The target is a UPF0033 domain-containing protein from Pseudomonadota.

Target sequence: MKIEINAEGLKCPEPIMLLHKAVRESQDGDLIELTATDKSTERDVEKFCNFLGHKLLEKKKSSKVLYFLVQKKVKNII

Starting antibody Fv, numbered sequentially along its heavy (H:) and light (L:) chains: VH: EVQLVQSGAEVKKPGASVKVSCKASGYTSTIYLIHWVRQAPGQGLEWIGGIITVLKAQKYRRKFQGRVTMTADTSTSTVYMELSSLRSEDTAVYYCTREDSESITAPFAYWGQGTLVTVSS VL: DVQVTQSPSSLSASVGDRVTITCRSSQSIINLFGLDELSWYLHKPGKAPQLLIYGTSNRASGVPDRFSGSGSGTDFTLTISSLQPEDFATYYCLQDYGGRATFGQGTKVEIK

Computed backbone of the complex, before any changes:
Amino acid sequence: MKIEINAEGLKCPEPIMLLHKAVRESQDGDLIELTATDKSTERDVEKFCNFLGHKLLEKKKSSKVLYFLVQKKVKNII
Amino acid sequence: EVQLVQSGAEVKKPGASVKVSCKASGYTSTIYLIHWVRQAPGQGLEWIGGIITVLKAQKYRRKFQGRVTMTADTSTSTVYMELSSLRSEDTAVYYCTREDSESITAPFAYWGQGTLVTVSS
Amino acid sequence: DVQVTQSPSSLSASVGDRVTITCRSSQSIINLFGLDELSWYLHKPGKAPQLLIYGTSNRASGVPDRFSGSGSGTDFTLTISSLQPEDFATYYCLQDYGGRATFGQGTKVEIK
């Protein structure tokens, strides 16, 4: 499953809150695409994925737009 | 500059719980990681767990699962760590620490002053 | 869980000595961005720990250039090129790969 989030024009912390909500509501292994323009989003997404164990499969930067492809990780069963 | 101010020292009996606060000065709407680290007398530093603030997403060291709860109040820029079922081995100085907001690889850049928790029978 | 082991556990040295402390992780700690998730801290009694080195080799703000870090993968080193009186302390490495942090057991640097 692939979920698309357009957070362009939204400011911290809204882009990362949308990503977190989408991940909570998704199935393990689902793909979430996020686009944003707030610069803090890059560090937020990296912290989120690293700390919670999700995969950041792609990160692209154009002039003013940031793109992220996140895959929800399979949780440890215990 | 970022400052982390912790609540004062506590004396507890075995079996009780303790809740330590950590207030960050400055901007409060940005997400950040707050970690908790302790040092028992004569021992090294031990990571307890962490919380991403605004998101209120926690991860704990496995040995503390079931005994530790971390919460955040974004309106007051305060993070709490509660440790339950205290034992004498939990006597330690407890620190909150925060990563640098500008660098992804500086995980414990700012430290609170420490809170002594004494568990005495 | 990733474990880190420091060596030595303690050492005695004189002012001016070159000191080397090693940290070995139980597995590679290179993240998806090619960055090692290793940092070094100084801790003195009665004070909070102080960040010295992050990302293996970057000095934190205000840290003197006599402190340097190196290594990759599983083997990491903190070097103090010329030990000063204020450097007598306990040093810790930290890995935070995958969001779970682990400290080394510490290296106490004492005056000879």

All structures and outcomes here come from computation, and none is measured.

The H:I104P variant is predicted to bind more strongly than the starting design. In CDR-H3, isoleucine rests on the target's Glu46; with proline the pose shifts, and the residue meets Lys39 and forms a backbone hydrogen bond to Arg43. H:Glu99 also gains a salt bridge to Arg43. Proline may stiffen the loop in a suitable shape. The substitution is kept.

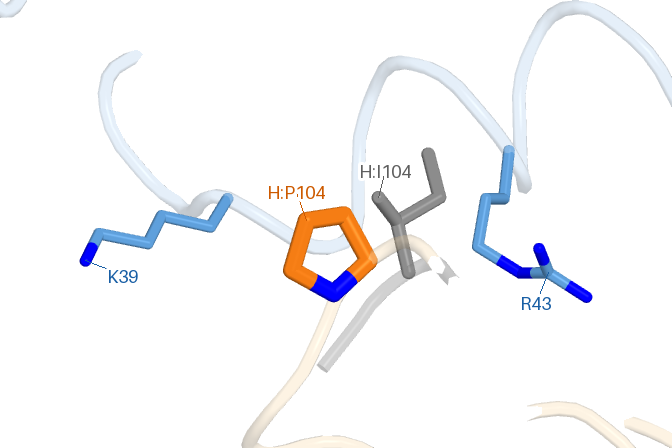
H:I104P beside target Lys39 and Arg43 (blue), with the old side chain (gray) overlaid on the pose of the new one (orange). In every panel, a dashed line is a polar contact in that particular model; the text follows the consensus of the predictions, so the two can differ.

With H:E99D and L:L32Y, predicted association holds near that of the best design so far. The shorter CDR-H3 acid retains its salt bridge to target Lys47 and loses the one to Arg43, but escapes the like charge of Asp44. In CDR-L1, tyrosine exchanges leucine's contacts around target Glu42 and Lys59 for Lys55. Gains and losses may cancel, and neither substitution is adopted.

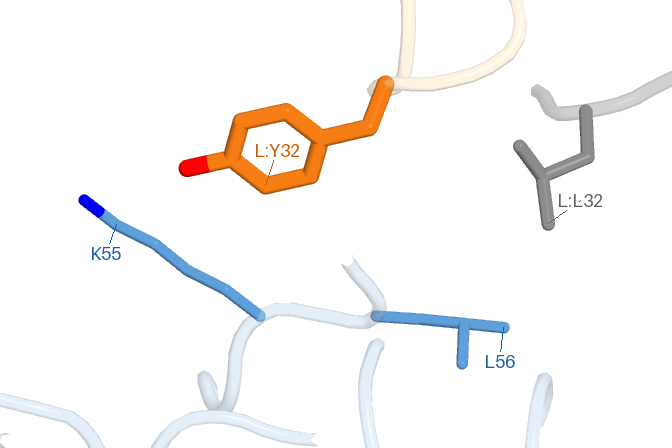
L:L32Y with target Lys55 and Leu56, the earlier antibody superimposed on the new pose.

Following H:T30D and H:T105V, the antibody is predicted to bind more weakly. Both positions stay peripheral: the first, in CDR-H1, moves from grazing target Pro13 to grazing Cys12, while the second, in CDR-H3, still brushes Arg43. The cost may be indirect, since the shifted pose breaks the salt bridge between H:Glu99 and Arg43.

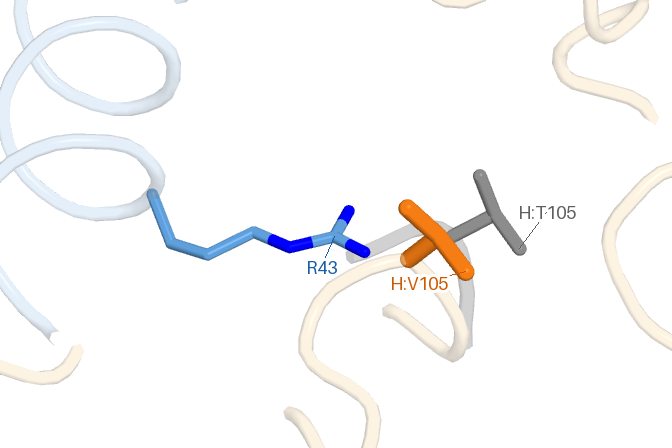
H:T105V and target Arg43, with the earlier antibody overlaid on the new pose.

With L:F33R in place, the modelled antibody binds worse. The CDR-L1 phenylalanine lies against target Lys39, Lys61 and Leu66, whereas arginine pairs with Glu46 in an altered pose. The new salt bridge apparently does not repay the loss of aromatic packing.

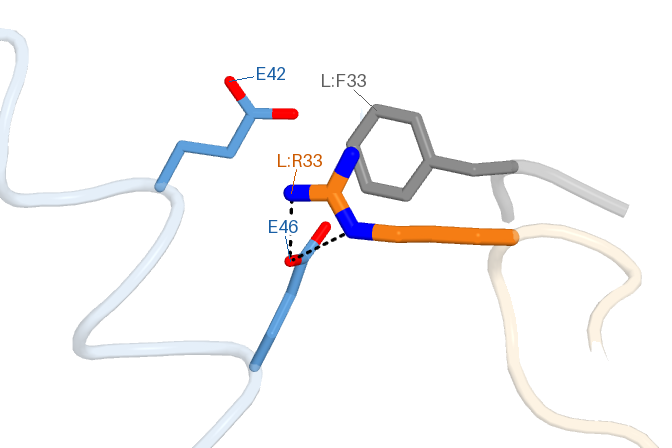
L:F33R with target Glu42 and Glu46, both side chains shown in the new pose.

Together, H:L55F, L:N31L and L:Y97D make predicted binding far weaker. Beforehand, the CDR-H2 leucine sits against target His20 and Phe48, while the CDR-L1 asparagine and CDR-L3 tyrosine skim Glu42 and Glu46, respectively. Afterwards, no reliable complex emerges. An aspartate near Glu46 could be repelled, but the three effects cannot be separated.

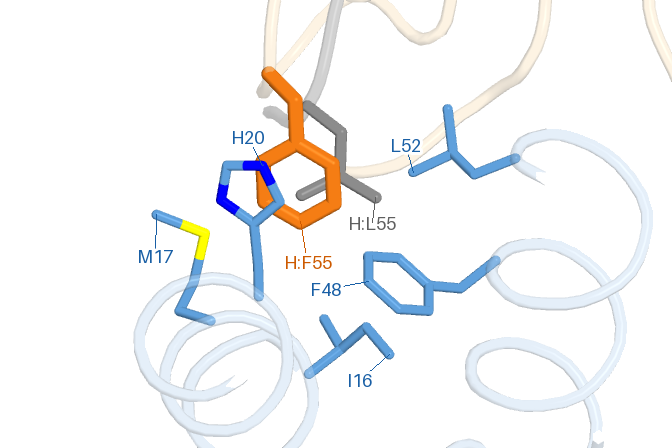
H:L55F among target Ile16, Met17, His20, Phe48 and Leu52.

The variant carrying H:V54I and L:G98K is expected to bind more weakly than the best design so far. In CDR-H2, valine's packing against target Met17 dwindles to a glancing contact. In CDR-L3, glycine's backbone hydrogen bond to target Asn50 disappears, and lysine only brushes Asn50 and Phe51. Either larger side chain might unsettle the fit.

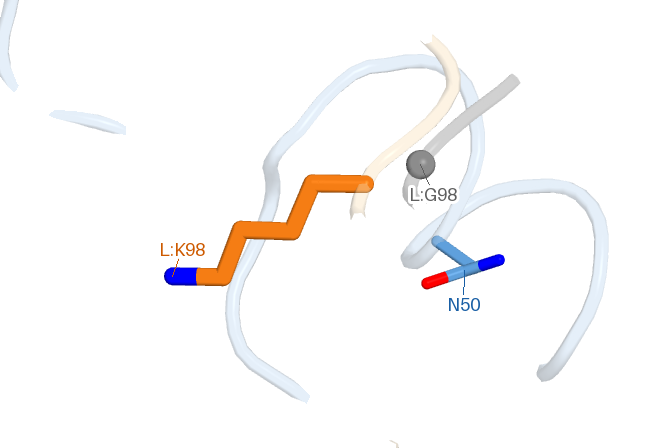
L:G98K and target Asn50, with the earlier antibody superimposed on the new pose.

With H:I51L, H:V54L and L:G98R, computed association deteriorates. H:Leu51, like the CDR-H2 isoleucine it replaces, scarcely reaches target Phe51, and H:Leu54 meets Pro13 instead of Met17. L:Arg98 trades the Asn50 hydrogen bond for one to the backbone of target Gly53. As in the preceding variant, the lost Met17 and Asn50 contacts may matter, as may the broken pairing of H:Glu99 with Arg43.

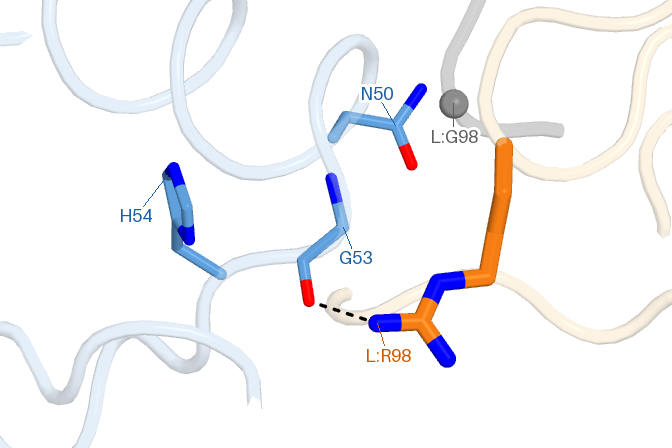
L:G98R with target Asn50, Gly53 and His54, the earlier antibody overlaid on the new pose.

Following H:A57E, the antibody is predicted to bind about as strongly as before. The CDR-H2 alanine touches target Phe51 and Leu52; glutamate keeps Leu52 and reaches His20 with a hydrogen bond. That gain is perhaps offset as the pose moves and H:Glu99 parts from Arg43. The best design so far still carries only H:I104P.

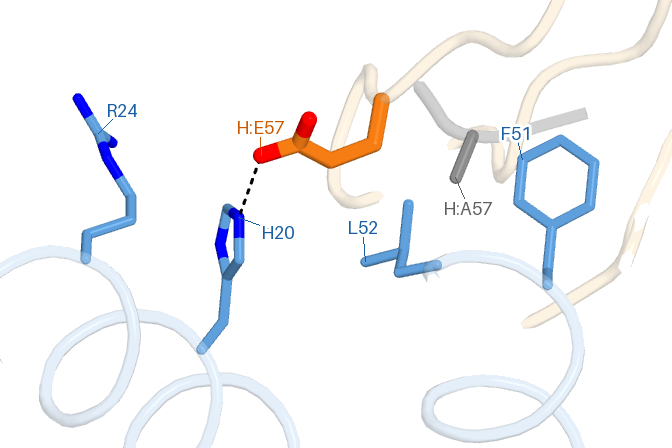
H:A57E alongside target His20, Arg24, Phe51 and Leu52.

With H:A57D and H:Q58V in place, the antibody is expected to bind better. Aspartate likewise hydrogen-bonds to target His20 and retains Leu52, while valine, like glutamine, hardly engages Phe51. Neighbouring H:Lys59 gains a hydrogen bond to the Phe51 backbone. Since glutamate reaches His20 without a net benefit, the advantage may lie in the shorter acid or in valine's influence on the loop. Both substitutions are carried forward.

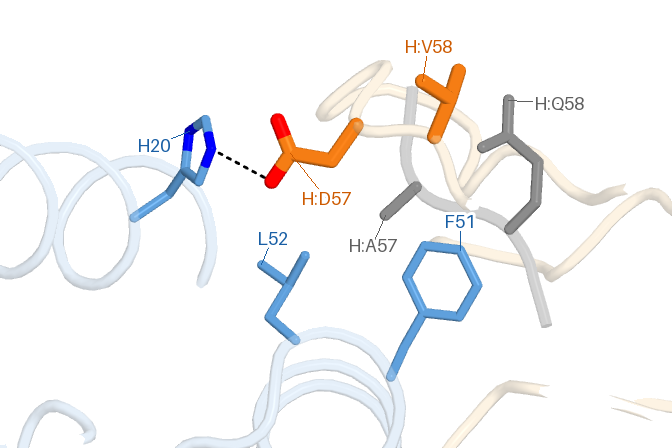
H:A57D and H:Q58V with target His20, Phe51 and Leu52.

The pair H:I31M and L:G99Y leaves predicted affinity far lower. The CDR-H1 isoleucine nestles against target Ile16, Asp44 and Lys47, and the CDR-L3 glycine lies just beside Asn50 and Phe51; the variant cannot be placed with confidence. Tyrosine may crowd a spot suited to glycine, although methionine could also contribute.

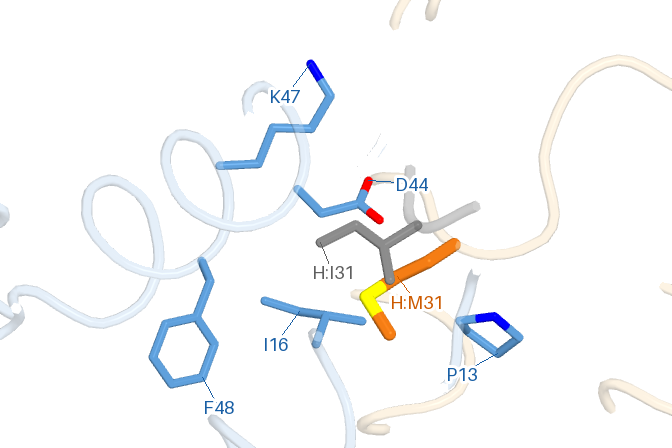
H:I31M placed on the earlier design's pose, among target Pro13, Ile16, Asp44, Lys47 and Phe48.

The H:L55H variant is predicted to show far weaker binding than the best design so far. Leucine fits against target Met17, His20 and Phe48, and with histidine no dependable pose is found. This lone substitution suggests that the largely nonpolar patch needs a hydrophobic partner and accommodates a polar ring poorly.

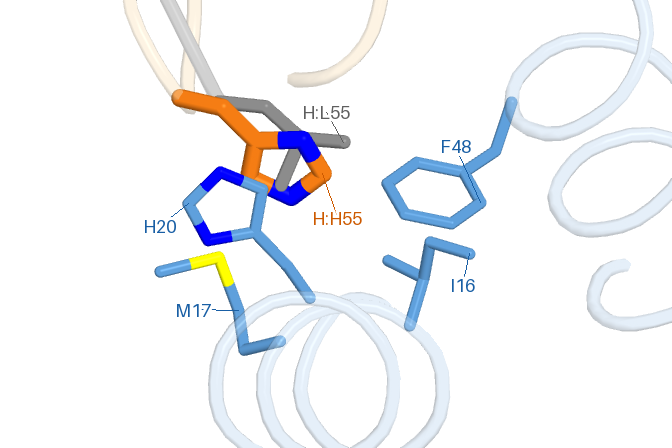
H:L55H with target Ile16, Met17, His20 and Phe48.

With H:S101D and L:E37L, modelled association improves. The CDR-H3 aspartate preserves serine's backbone hydrogen bond to target Arg43 and adds a salt bridge to it. In CDR-L1, leucine remains as marginal to target Asn50 as glutamate. Charge pairing is the visible explanation, but removing the light-chain acid may also help. Both are kept.

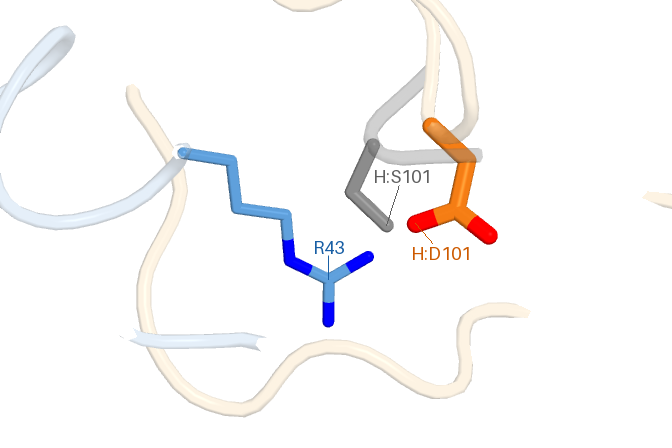
H:S101D next to target Arg43.

Following H:I31F, L:I30N and L:G98N, the antibody is predicted to bind more strongly. Phenylalanine gives up target Pro13, keeps Ile16 and Asp44, and adds packing against Lys47 and Phe48. The CDR-L1 position has no stable contact before or after, and L:Asn98 preserves the backbone hydrogen bond to Asn50. H:Asp101 loses its salt bridge, so that pairing seems dispensable here. No substitution can be credited alone, and all three are adopted.

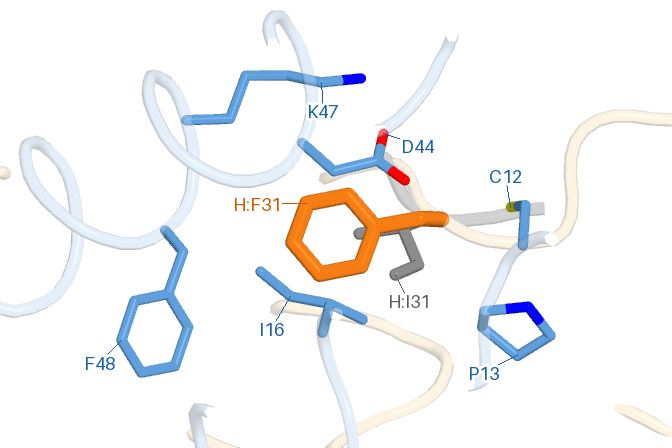
H:I31F among target Cys12, Pro13, Ile16, Asp44, Lys47 and Phe48.

With H:F31L, H:Y32F and H:P104I in place, the modelled antibody binds worse. Leucine retains target Ile16 and Asp44 but loses Lys47 and Phe48, and the adjacent H:Phe32 lacks tyrosine's faint contact with Lys47. Isoleucine returns to Glu46, abandoning proline's packing on Arg43 and Lys47. This agrees with proline's earlier benefit, though the CDR-H1 changes may share the cost.

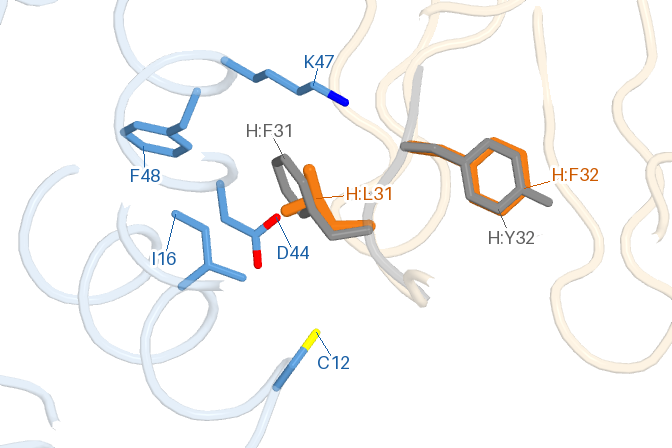
H:F31L and H:Y32F with target Cys12, Ile16, Asp44, Lys47 and Phe48.

On its own, H:F31I leaves predicted affinity about the same. Isoleucine regains target Pro13 and gives up packing on Lys47 and Phe48, while preserving Ile16, Asp44 and the backbone hydrogen bond to Lys47. The ring therefore seems unnecessary, and the earlier gain may owe something to the accompanying light-chain asparagines. H:Phe31 stays.

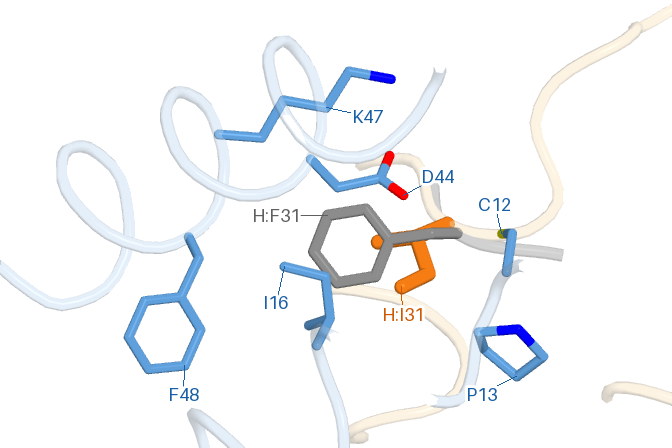
H:F31I alongside target Cys12, Pro13, Ile16, Asp44, Lys47 and Phe48.

The variant with H:L55F and H:D57E is expected to bind on par with the best design so far. Phenylalanine adds target Ile16 and Met17 to leucine's His20 and Phe48, while glutamate keeps the His20 hydrogen bond but loses packing on His20 and Leu52. These effects may balance, and neither substitution is kept. Phenylalanine's acceptance here suggests that the earlier collapse involving H:L55F reflects its companions or its different background.

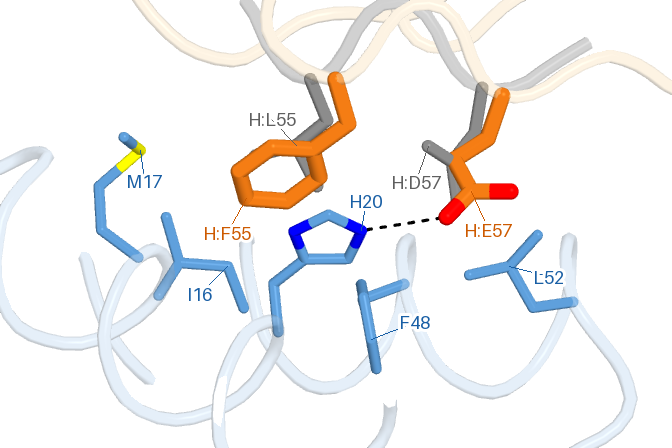
H:L55F and H:D57E with target Ile16, Met17, His20, Phe48 and Leu52.

The best design overall is predicted to bind far better than the start, with a confidently modelled interface. It combines H:I31F, H:A57D, H:Q58V, H:S101D, H:I104P, L:I30N, L:E37L and L:G98N.

Final sequence: VH: EVQLVQSGAEVKKPGASVKVSCKASGYTSTFYLIHWVRQAPGQGLEWIGGIITVLKDVKYRRKFQGRVTMTADTSTSTVYMELSSLRSEDTAVYYCTREDDESPTAPFAYWGQGTLVTVSS VL: DVQVTQSPSSLSASVGDRVTITCRSSQSINNLFGLDLLSWYLHKPGKAPQLLIYGTSNRASGVPDRFSGSGSGTDFTLTISSLQPEDFATYYCLQDYNGRATFGQGTKVEIK

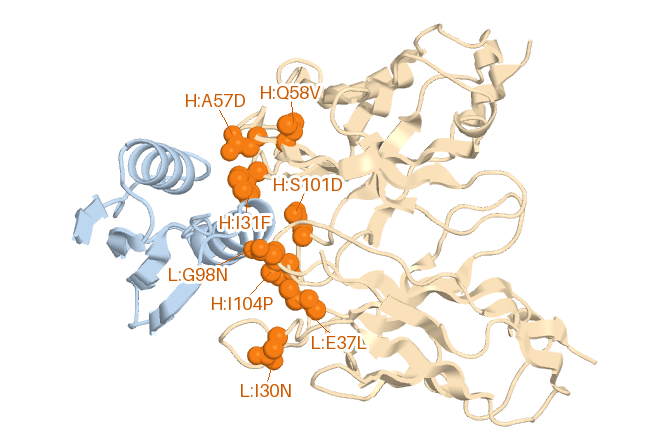
The whole final complex, with the target in pale blue, the antibody in pale orange and the side chains that differ from the start as orange spheres.

Against this target, the predictions favor hydrophobic heavy-chain residues covering the helical surface formed by Ile16, Phe48, Phe51 and Leu52. Phenylalanine or isoleucine serves at H:31. Leucine suits H:55, where phenylalanine is also tolerated alongside H:Glu57. H:Leu33, H:His35, H:Ile52 and H:Lys59 gather around target Phe51.

Around this core, the predictions favor well-placed polar partners: an aspartate at H:57 for target His20, accompanied by H:Val58, and an acid at H:99 for target Lys47. In CDR-H3 they favor proline at H:104, the only substitution that helps when made alone, with H:Asp101 holding a backbone hydrogen bond to target Arg43. The light chain contributes the aromatic packing of L:Phe33 on the target strand from Leu56 to Lys59, and backbone hydrogen bonds from L:Asp96, L:Asn98 and L:Gly99 to target Asn50.

The clearest things to avoid are histidine at H:55 and arginine at L:33, each of which lowers predicted affinity by itself. Long basic residues at L:98, larger residues at H:54, aspartate at L:97 and tyrosine at L:99 also appear in poorer variants, but only in combination with other substitutions, so the case against each is less certain.